Side-chain swaps in an antibody Fv modelled against a phage protein

Target, a phage protein or one domain of it: MQLTIKNKDLNTLYRVLDKIKITNMRANRGRAKLLAKVVDKINEYAKDETDLIDMYAAKDKDDKFVIDEHKNIKLADPAKLDELNDLLNELADEEIVIKGGEYSKRFIDFLNFLEECEDEFTSSEIILIDNILEQFEESKKGE

Starting antibody Fv: VH: EVQLQQSGPELVKPGASVKMSCKASGYTFTMDYIHWVKQKPGQGLEWIGYIKTVLGTTKYNEKFKGKATLTSDKSSSTAYMELSSLTSEDSAVYYCARHKSMQYWGQGTLVTVSA VL: DIVMTQSPATLSVTPGDRVSLSCRASQSIYNDLHWYRQKSHESPRLLIKYADQSLSGIPSRFSGSGSGSDFTLSINSVEPEDVGVYYCQNDFAYPVTFGSGTKLEIK

This is the structural model for those sequences.
């Protein structure tokens, strides 16, 4: 069992996993294991963002980022703003894979619960959940 | 208090089409599946397909592709099924059912195809 | 398509009897199996979902067991109101498929 998620959707997935009320113990354990993996991917994404920004950021004599009056990081070369934004957007659209590994049965328990849950979600959360559930259905055909 | 109210019985001629409705009331589910199930008199249950009413996406049993068309109108909380090119094999009660596991069922719509 | 095979086709019992209804899938469907009861002239009613999960409003005498390809619905003390046809349903792979049913009758 594995899920493919874009970096930009990780925070939405975190919010979904965090707010769902689960009374089924097998499904709740699956949620907990999935949530731990999502947190790891969020931290990796945050580090990759910081590394990109570090390559373009203006730095003072103490090698610290220069912050403008609006609390934004100043670029060393303002003409490269579009280049940095393109790289950040590319990173945001990058797909990562979350594998169940030894927890794949627990992920299946959670995904079966998610198909049946009655919680309210925003439109962006529904789109993400639908994508995840469609991947789940396709994985059943391949197994 | 989730309820599904289906449209009334239909008597139709071979070759015609019929469109029936399934109106949902009560809680709105964000993963809102509406399934359609066929049951000929004295026979078992046959799944036609579902519609995910929020996104409008559908899944069909291959047997019913070209026969059944599933649509929905979220503003009225109503799902629809249209059956085309009717034959006597289409005479049945047609149920709608809500939720992935089909927890909530409508009362059924009787379709009779008669010359 | 996954074939769901139910046995027996008909079961005649006395009120108070403990009964078991069998459902077999033509391949493993894990626990993606649901049970329904349909009384005469009524819609089907979901009794058990995901093989063994109970539902609010369903009498506790109904229980489900099994996984993989072999499933059982148990009624531990049959009541006269339990007369009807019982269907199992595959929810693992498309198309969704139902068994042919087990008719429960009172002697």
């Amino acid at each position: 069992m594995q899920l493919t998620i874009k970096n930009k959707d990780l925070n939405t997935l975190y919010r979904v996993l965090d707010k769902i009320k689960i009374t089924n113990m097998r499904a709740n354990r699956g949620r907990a294991k999935l949530l731990a993996k999502v947190v790891d991917k969020i931290n990796e994404y945050a580090k990759d963002e910081t590394d990109l920004i570090d390559m373009y950021a203006a730095k003072d004599k103490d090698d610290k980022f220069v912050i403008d009056e609006h609390k934004n990081i100043k670029l060393a070369d303002p003409a490269k703003l579009d280049e940095l934004n393109d790289l950040l957007n590319e990173l945001a659209d990058e797909e990562i894979v979350i594998k169940g590994g030894e927890y794949s049965k627990r992920f299946i328990d959670f995904l079966n619960f998610l198909e049946e849950c009655e919680d309210e979600f925003t439109s962006s959360e529904i789109i993400l959940i639908d994508n995840i559930l469609e991947q789940f259905e396709e994985s059943k055909k391949g197994e | 208090e989730v309820q599904l109210q289906q449209s009334g019985p239909e008597l139709v001629k071979p070759g015609a089409s019929v469109k029936m409705s399934c109106k949902a009331s009560g809680y709105t589910f964000t993963m809102d599946y509406i399934h359609w199930v066929k049951q000929k008199p004295g026979q078992g249950l046959e799944w036609i397909g579902y519609i995910k009413t929020v996104l409008g996406t559908t899944k069909y049993n291959e047997k019913f592709k070209g026969k059944a068309t599933l649509t929905s109108d979220k503003s009225s909380s109503t799902a629809y099924m249209e059956l085309s090119s009717l034959t006597s094999e289409d005479s049945a009660v047609y149920y709608c059912a809500r939720h992935k596991s089909m927890q909530y069922w409508g009362q059924g719509t009787l379709v009779t195809v008669s010359a | 398509d996954i074939v769901m095979t139910q046995s027996p086709a008909t079961l005649s019992v006395t009120p108070g009897d403990r009964v078991s209804l069998s459902c077999r899938a033509s391949q493993s469907i894990y626990n993606d199996l649901h049970w329904y009861r349909q009384k005469s002239h009524e819609s089907p009613r979901l009794l058990i979902k995901y093989a063994d999960q109970s539902l609010s409003g369903i009498p506790s005498r109904f229980s489900g067991s099994g996984s993989g390809s072999d499933f059982t619905l148990s009624i531990n003390s049959v009541e006269p109101e339990d007369v009807g046809v019982y269907y199992c349903q595959n929810d693992f792979a498309y198309p969704v498929t139902f068994g042919s049913g087990t008719k429960l009758e009172i002697k």

The site comprised two helical stretches of the target, around I108–E116 and I126–K140, the acidic loop between them, and the outlying R26 and E143. It was rich in glutamate and aspartate, interspersed with hydrophobic side chains. Binder residues carry the prefix H: (heavy chain) or L: (light chain) and are numbered sequentially along each chain; target residues have no prefix.

All structures, and every gain, loss or lack of change described here, were computed rather than measured. At each step a script made one or more swaps in the template, the best design up to that point, and the variant was compared with it.

Step 1 introduced H:Y33W in CDR-H1, and predicted binding was weaker. The tyrosine had only grazed E115 and L133, and with tryptophan the complex could not be modelled reliably. The larger ring may have lacked room, although such light contacts do not establish a cause. The starting design remained the template.

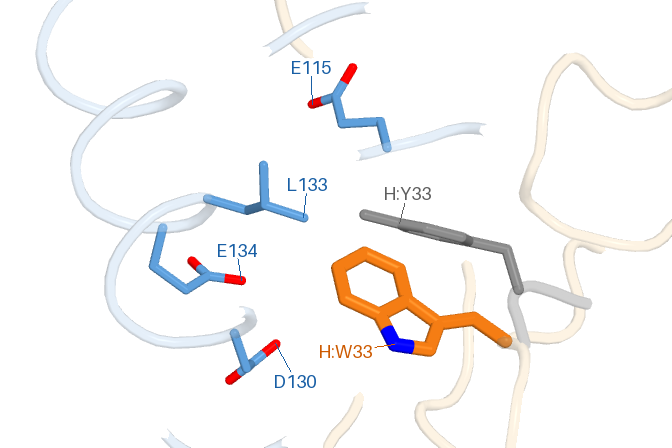
H:Y33W laid onto the earlier design's pose near E115, D130, L133 and E134, with the old side chain gray, the new one orange and target residues blue. Only one of the repeated predictions is pictured each time, with dashes for its possible hydrogen bonds; the text follows the consensus of the predictions, so the two can differ.

In step 2, H:M31L in CDR-H1 left predicted binding about the same. Methionine had rested against I126 and I129, whereas leucine kept only I129; elsewhere, H:K100 gained a salt bridge to E137. Either aliphatic side chain seemed acceptable on this hydrophobic patch, and the template was unchanged.

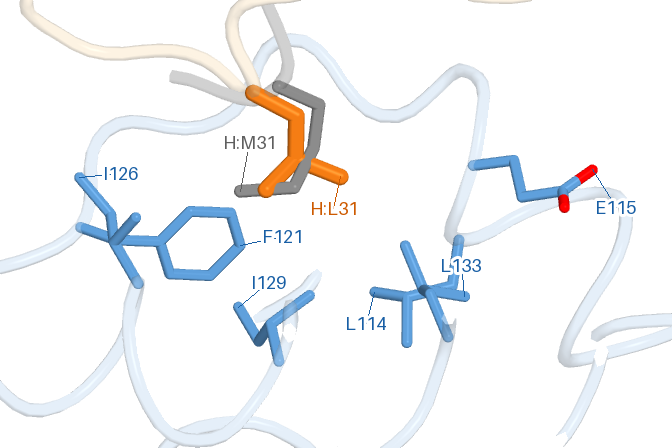
H:M31L with target residues L114, E115, F121, I126, I129 and L133.

Step 3 made the CDR-L1 swap L:Y30W, which was predicted to strengthen binding greatly. Tyrosine had just reached E143, while tryptophan lay against I108, K140 and E143. Its broader ring probably covered more nonpolar surface, including the aliphatic stems of the charged residues, outweighing the loss of a hydrogen bond between L:Y50 and E116. This variant became the template.

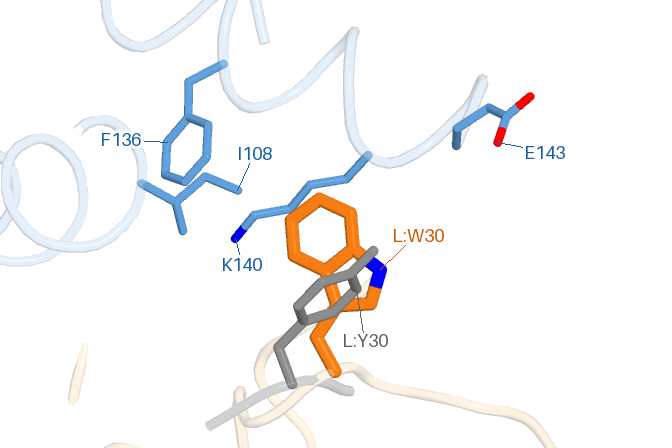
L:Y30W with target residues I108, F136, K140 and E143.

For H:S101N in CDR-H3, step 4, the predicted effect was strongly negative. Serine had hydrogen-bonded to E116 through both its backbone and its side chain, and the asparagine variant had no dependable placement on the target. A longer amide may have been unable to reproduce the close geometry of the small hydroxyl. Serine was retained.

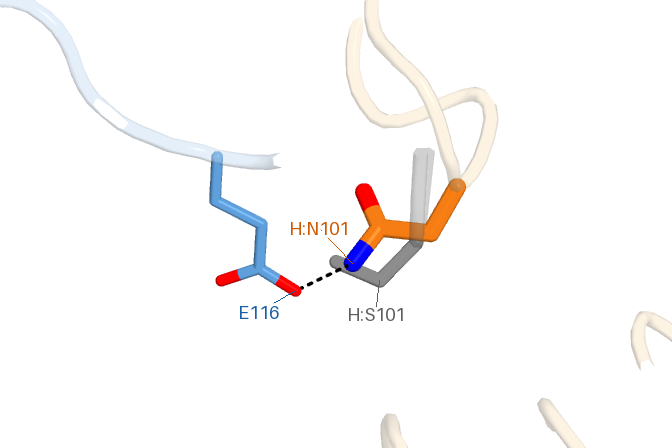
H:S101N with target residue E116.

Step 5 tested the neighbouring H:K100F, and predicted binding was much weaker. Lysine had lain along E115 and E116, albeit near the like charge of K140. With phenylalanine, the binding geometry became uncertain. An uncharged ring was presumably a poor replacement for a flexible cation among these glutamates, and the swap was discarded.

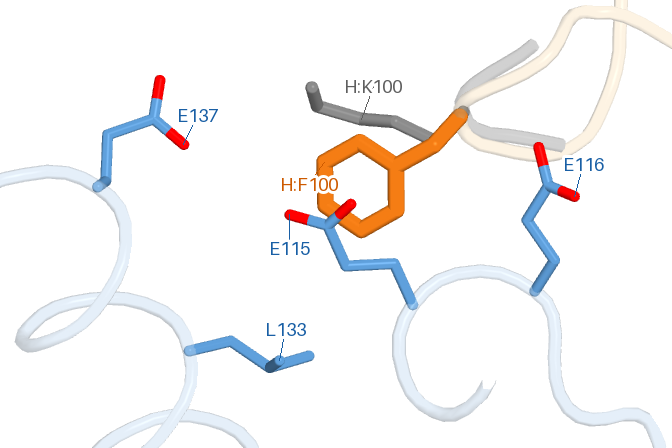
H:K100F laid onto the earlier design's pose near E115, E116, L133 and E137.

Step 6 combined L:Y50W in CDR-L2 with L:F92L in CDR-L3, a pair predicted to impair binding severely. L:Y50 had contacted N112 and L:F92 had leaned on K140, but the variant yielded no trustworthy complex. Crowding near N112 or loss of the flat ring beside K140 could have been responsible; the swaps were not separated, and neither was kept.

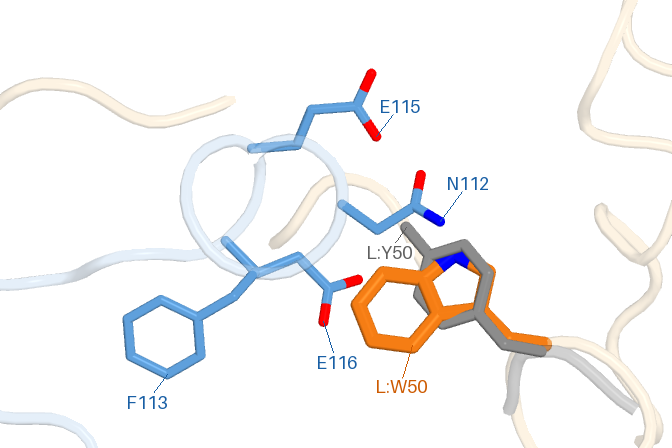
L:Y50W with target residues N112, F113, E115 and E116.

In step 7, H:K52Y in CDR-H2 had a large negative predicted effect. The lysine had formed salt bridges with D130 and E134, which sit a helical turn apart and can share one ammonium group. Tyrosine cannot supply that charge, which may explain why the variant could not be positioned with confidence. Lysine stayed.

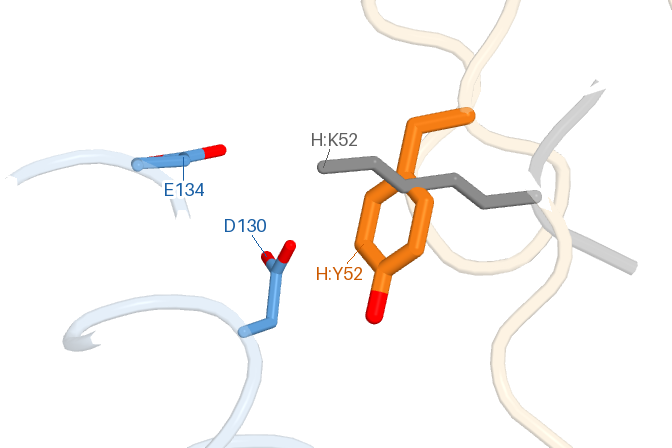
H:K52Y with target residues D130 and E134.

Step 8, H:L55Y in the same loop, was predicted to weaken binding. Leucine had touched both I126 and D130, while tyrosine retained only D130. The branched aliphatic side chain apparently fitted the isoleucine better than a rigid ring did, and the template kept it.

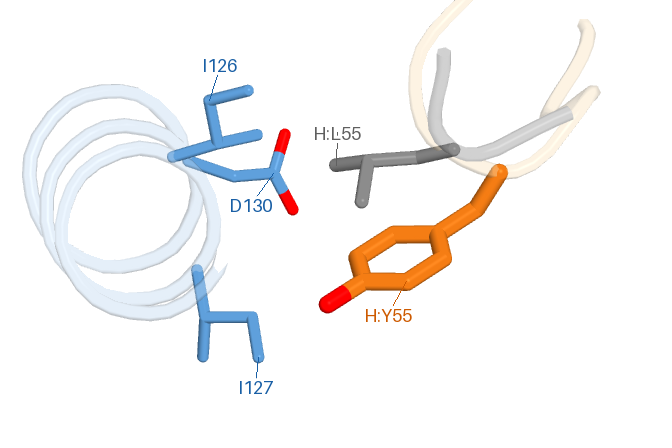
H:L55Y with target residues I126, I127 and D130.

Step 9 paired H:M31L with H:K100I, and predicted binding was far weaker. In the template, H:M31 met I129 and D130, and H:K100 ran beside E115 and E116; the variant gave no reliable arrangement. Because H:M31L alone had been neutral on the earlier template, removal of the lysine was the likelier cause. Both swaps were dropped.

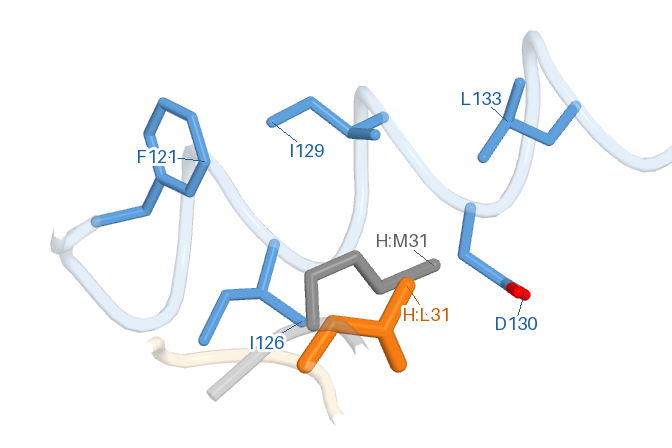
H:M31L laid onto the earlier design's pose near F121, I126, I129, D130 and L133.

With H:K100N in step 10, the predicted effect was strongly negative. The lysine's contacts with E115 and E116 again gave way to an uncertain complex. Aromatic, aliphatic and neutral polar replacements had now all fared badly, suggesting that this position needed positive charge, long reach or both. The template was unchanged.

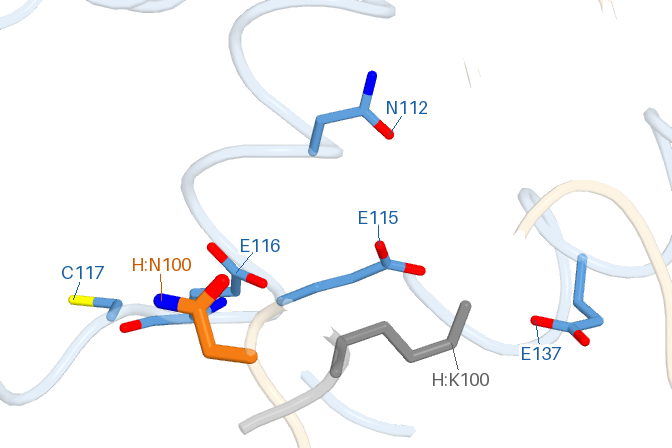
H:K100N laid onto the earlier design's pose near N112, E115, E116, C117 and E137.

Step 11 introduced H:H99K in CDR-H3, which was predicted to improve binding. Histidine had contacted E116 and E118 and hydrogen-bonded to the latter. Lysine stayed against both, formed a salt bridge with E118 and hydrogen-bonded to the E116 backbone. Elsewhere, the H:K100 backbone gained a hydrogen bond to E116, and H:M31 reached F121. A full positive charge probably suited these glutamates better than a mostly neutral imidazole, and the variant became the template.

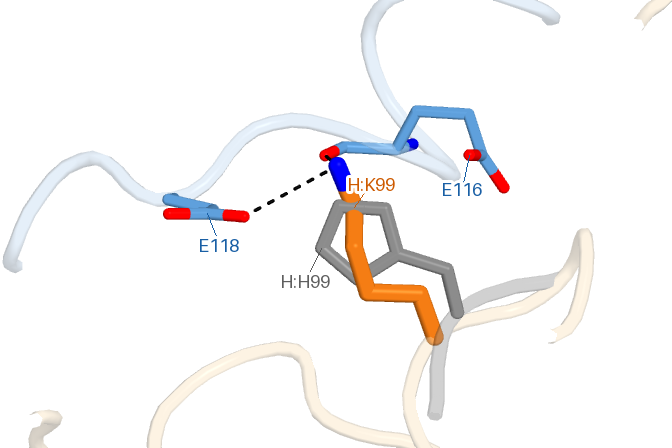
H:H99K with target residues E116 and E118.

Step 12 combined H:T30S in CDR-H1 with L:D91N in CDR-L3, and predicted binding was stronger. Threonine had only skimmed E118–F121 and I126, whereas serine settled against F121 and I126 and hydrogen-bonded to the F121 backbone. L:D91 had been marginally in contact with K140, and asparagine remained peripheral, near E115 and K140. H:K100 gained a salt bridge to E115 but was again close to K140, while H:F29 gained contact with E118 and H:M31 lost I126. Losing a methyl group may have allowed a closer approach, and losing a carboxylate may have eased repulsion from E115. Neither swap could be credited alone, and both entered the template.

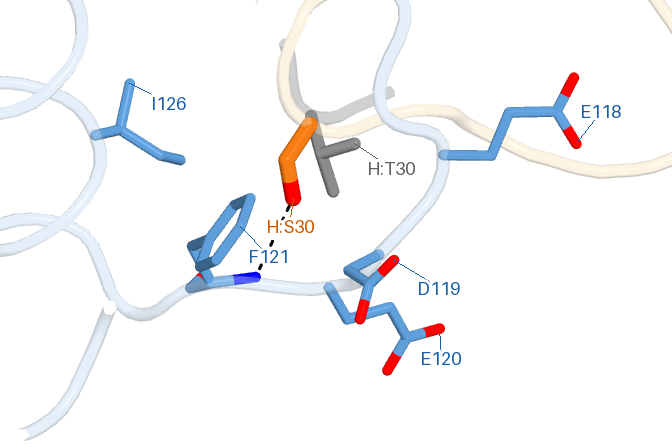
H:T30S with target residues E118, D119, E120, F121 and I126.

In step 13, H:K99D was predicted to weaken binding sharply. In this template the lysine formed salt bridges with both E116 and E118, whereas aspartate merely brushed E116. Hydrogen bonds from the H:K100 backbone to E116 and from H:Y104 to E118 also disappeared, as did the contact of H:V54 with I126. A short acid probably both fell short of the glutamates and repelled them. Lysine was retained.

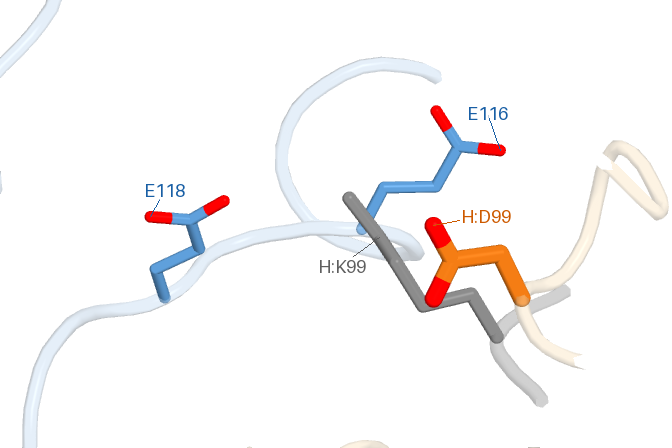
H:K99D with target residues E116 and E118.

Step 14 made H:F29N in CDR-H1, with essentially no change in predicted binding. The ring's contact with E118 was replaced by a main-chain hydrogen bond between H:N29 and the F121 backbone. H:M31 regained I126, while H:S30 no longer rested on F121. These exchanges appeared to balance, and the template kept phenylalanine.

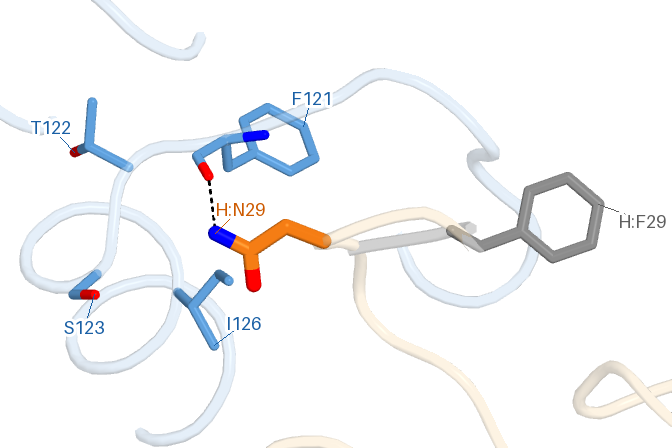
H:F29N, with the old binder laid onto the new pose, near F121, T122, S123 and I126.

Step 15 joined H:F29N to L:W30R, and the predicted effect was neutral. H:N29 gave up the contact with E118 and found no lasting replacement. Tryptophan had covered I108, F136, K140 and E143; arginine kept I108 and formed a salt bridge with E143. H:S30 lost its hold on F121 and I126, while H:M31 picked up I126 and D130. Since H:F29N alone had been neutral, the new ion pair may have compensated for the lost ring. Neither swap was carried forward.

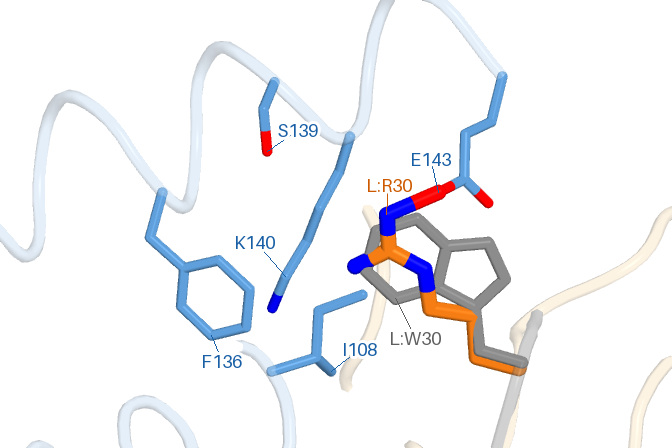
L:W30R with target residues I108, F136, S139, K140 and E143.

Step 16 introduced L:D32R in CDR-L1 and L:Y50R in CDR-L2, which together were predicted to impair binding greatly. L:D32 had paired with K140 while lying near the like-charged E115. Arginine reversed this, pairing with E115 and hydrogen-bonding to N112 but facing the like charge of K140. L:Y50 had lain against N112 and E116, with hydrogen bonds to the N112 backbone and to E115, whereas L:R50 made only glancing contact. Salt bridges from H:K100 to E115 and from L:D52 to R26 were also lost. The new cations may have competed with H:K100, but their separate effects were unresolved, and the template stood.

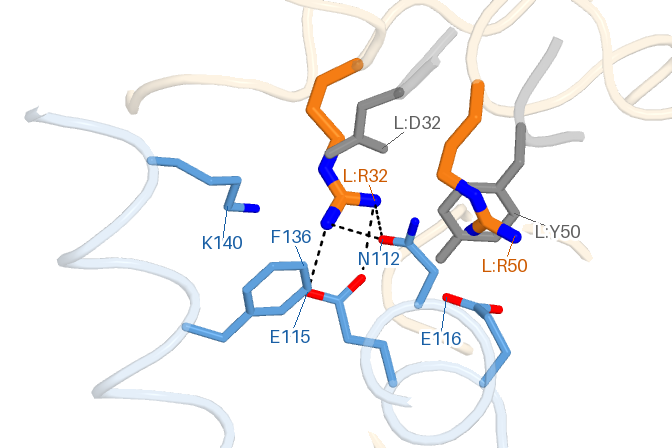
L:D32R and L:Y50R with target residues N112, E115, E116, F136 and K140.

After H:K99G in step 17, predicted binding was much weaker. Glycine preserved none of the lysine's interactions with E116 and E118, and the supporting hydrogen bonds from H:K100 and H:Y104 were lost, although L:Y50 gained one to E116. As glycine is uncharged, repulsion alone could not explain the losses at this position; the lysine itself probably helped anchor the loop. The swap was not kept.

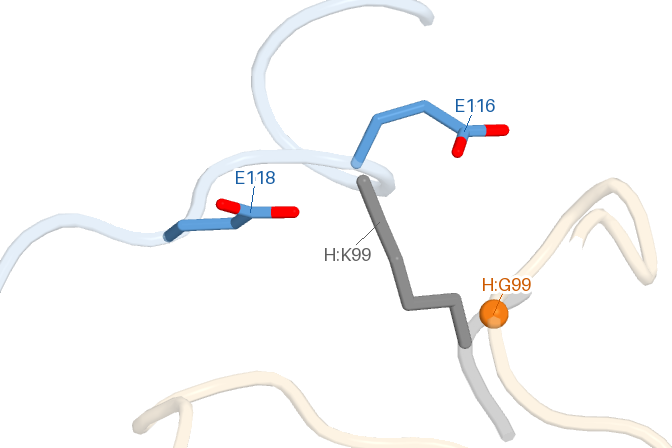
H:K99G with target residues E116 and E118.

The best design overall was the template from step 12, carrying H:T30S, H:H99K, L:Y30W and L:D91N. Its interface was modelled with confidence, and its predicted binding was much stronger than that of the starting Fv.

Final sequence: VH: EVQLQQSGPELVKPGASVKMSCKASGYTFSMDYIHWVKQKPGQGLEWIGYIKTVLGTTKYNEKFKGKATLTSDKSSSTAYMELSSLTSEDSAVYYCARKKSMQYWGQGTLVTVSA VL: DIVMTQSPATLSVTPGDRVSLSCRASQSIWNDLHWYRQKSHESPRLLIKYADQSLSGIPSRFSGSGSGSDFTLSINSVEPEDVGVYYCQNNFAYPVTFGSGTKLEIK

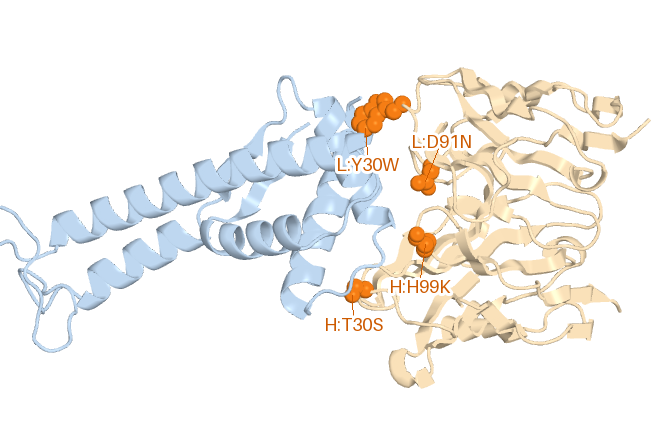
The whole final complex, with the target pale blue, the binder pale orange and side chains that differ from the start shown as orange spheres.

Taken together, the predictions favored lysines placed against the target's acidic clusters: H:K99 at E116 and E118, H:K100 at E115 and E137, and H:K52 at D130 and E134. Beside them, the small hydroxyl of H:S101 suited E116. The patch formed by I108, F136, K140 and E143 favored a large side chain at L:30, with tryptophan giving a large predicted gain over tyrosine and arginine apparently tolerated. Around I126 and I129, aliphatic residues served at H:31 and H:55. Serine at H:30, against F121, and asparagine at L:91 were favored as a pair, while H:29 accepted either phenylalanine or asparagine.

The predictions disfavored neutral or acidic replacements for the three lysines and larger side chains at H:33, H:55 and H:101. They also favored keeping L:D32, L:Y50 and L:F92, though these were changed only in pairs. Extra positive charge was not helpful everywhere on this acidic surface: the target's own K140 and R26 paired with L:D32 and L:D52, and the preferred design matched each local charge with its opposite.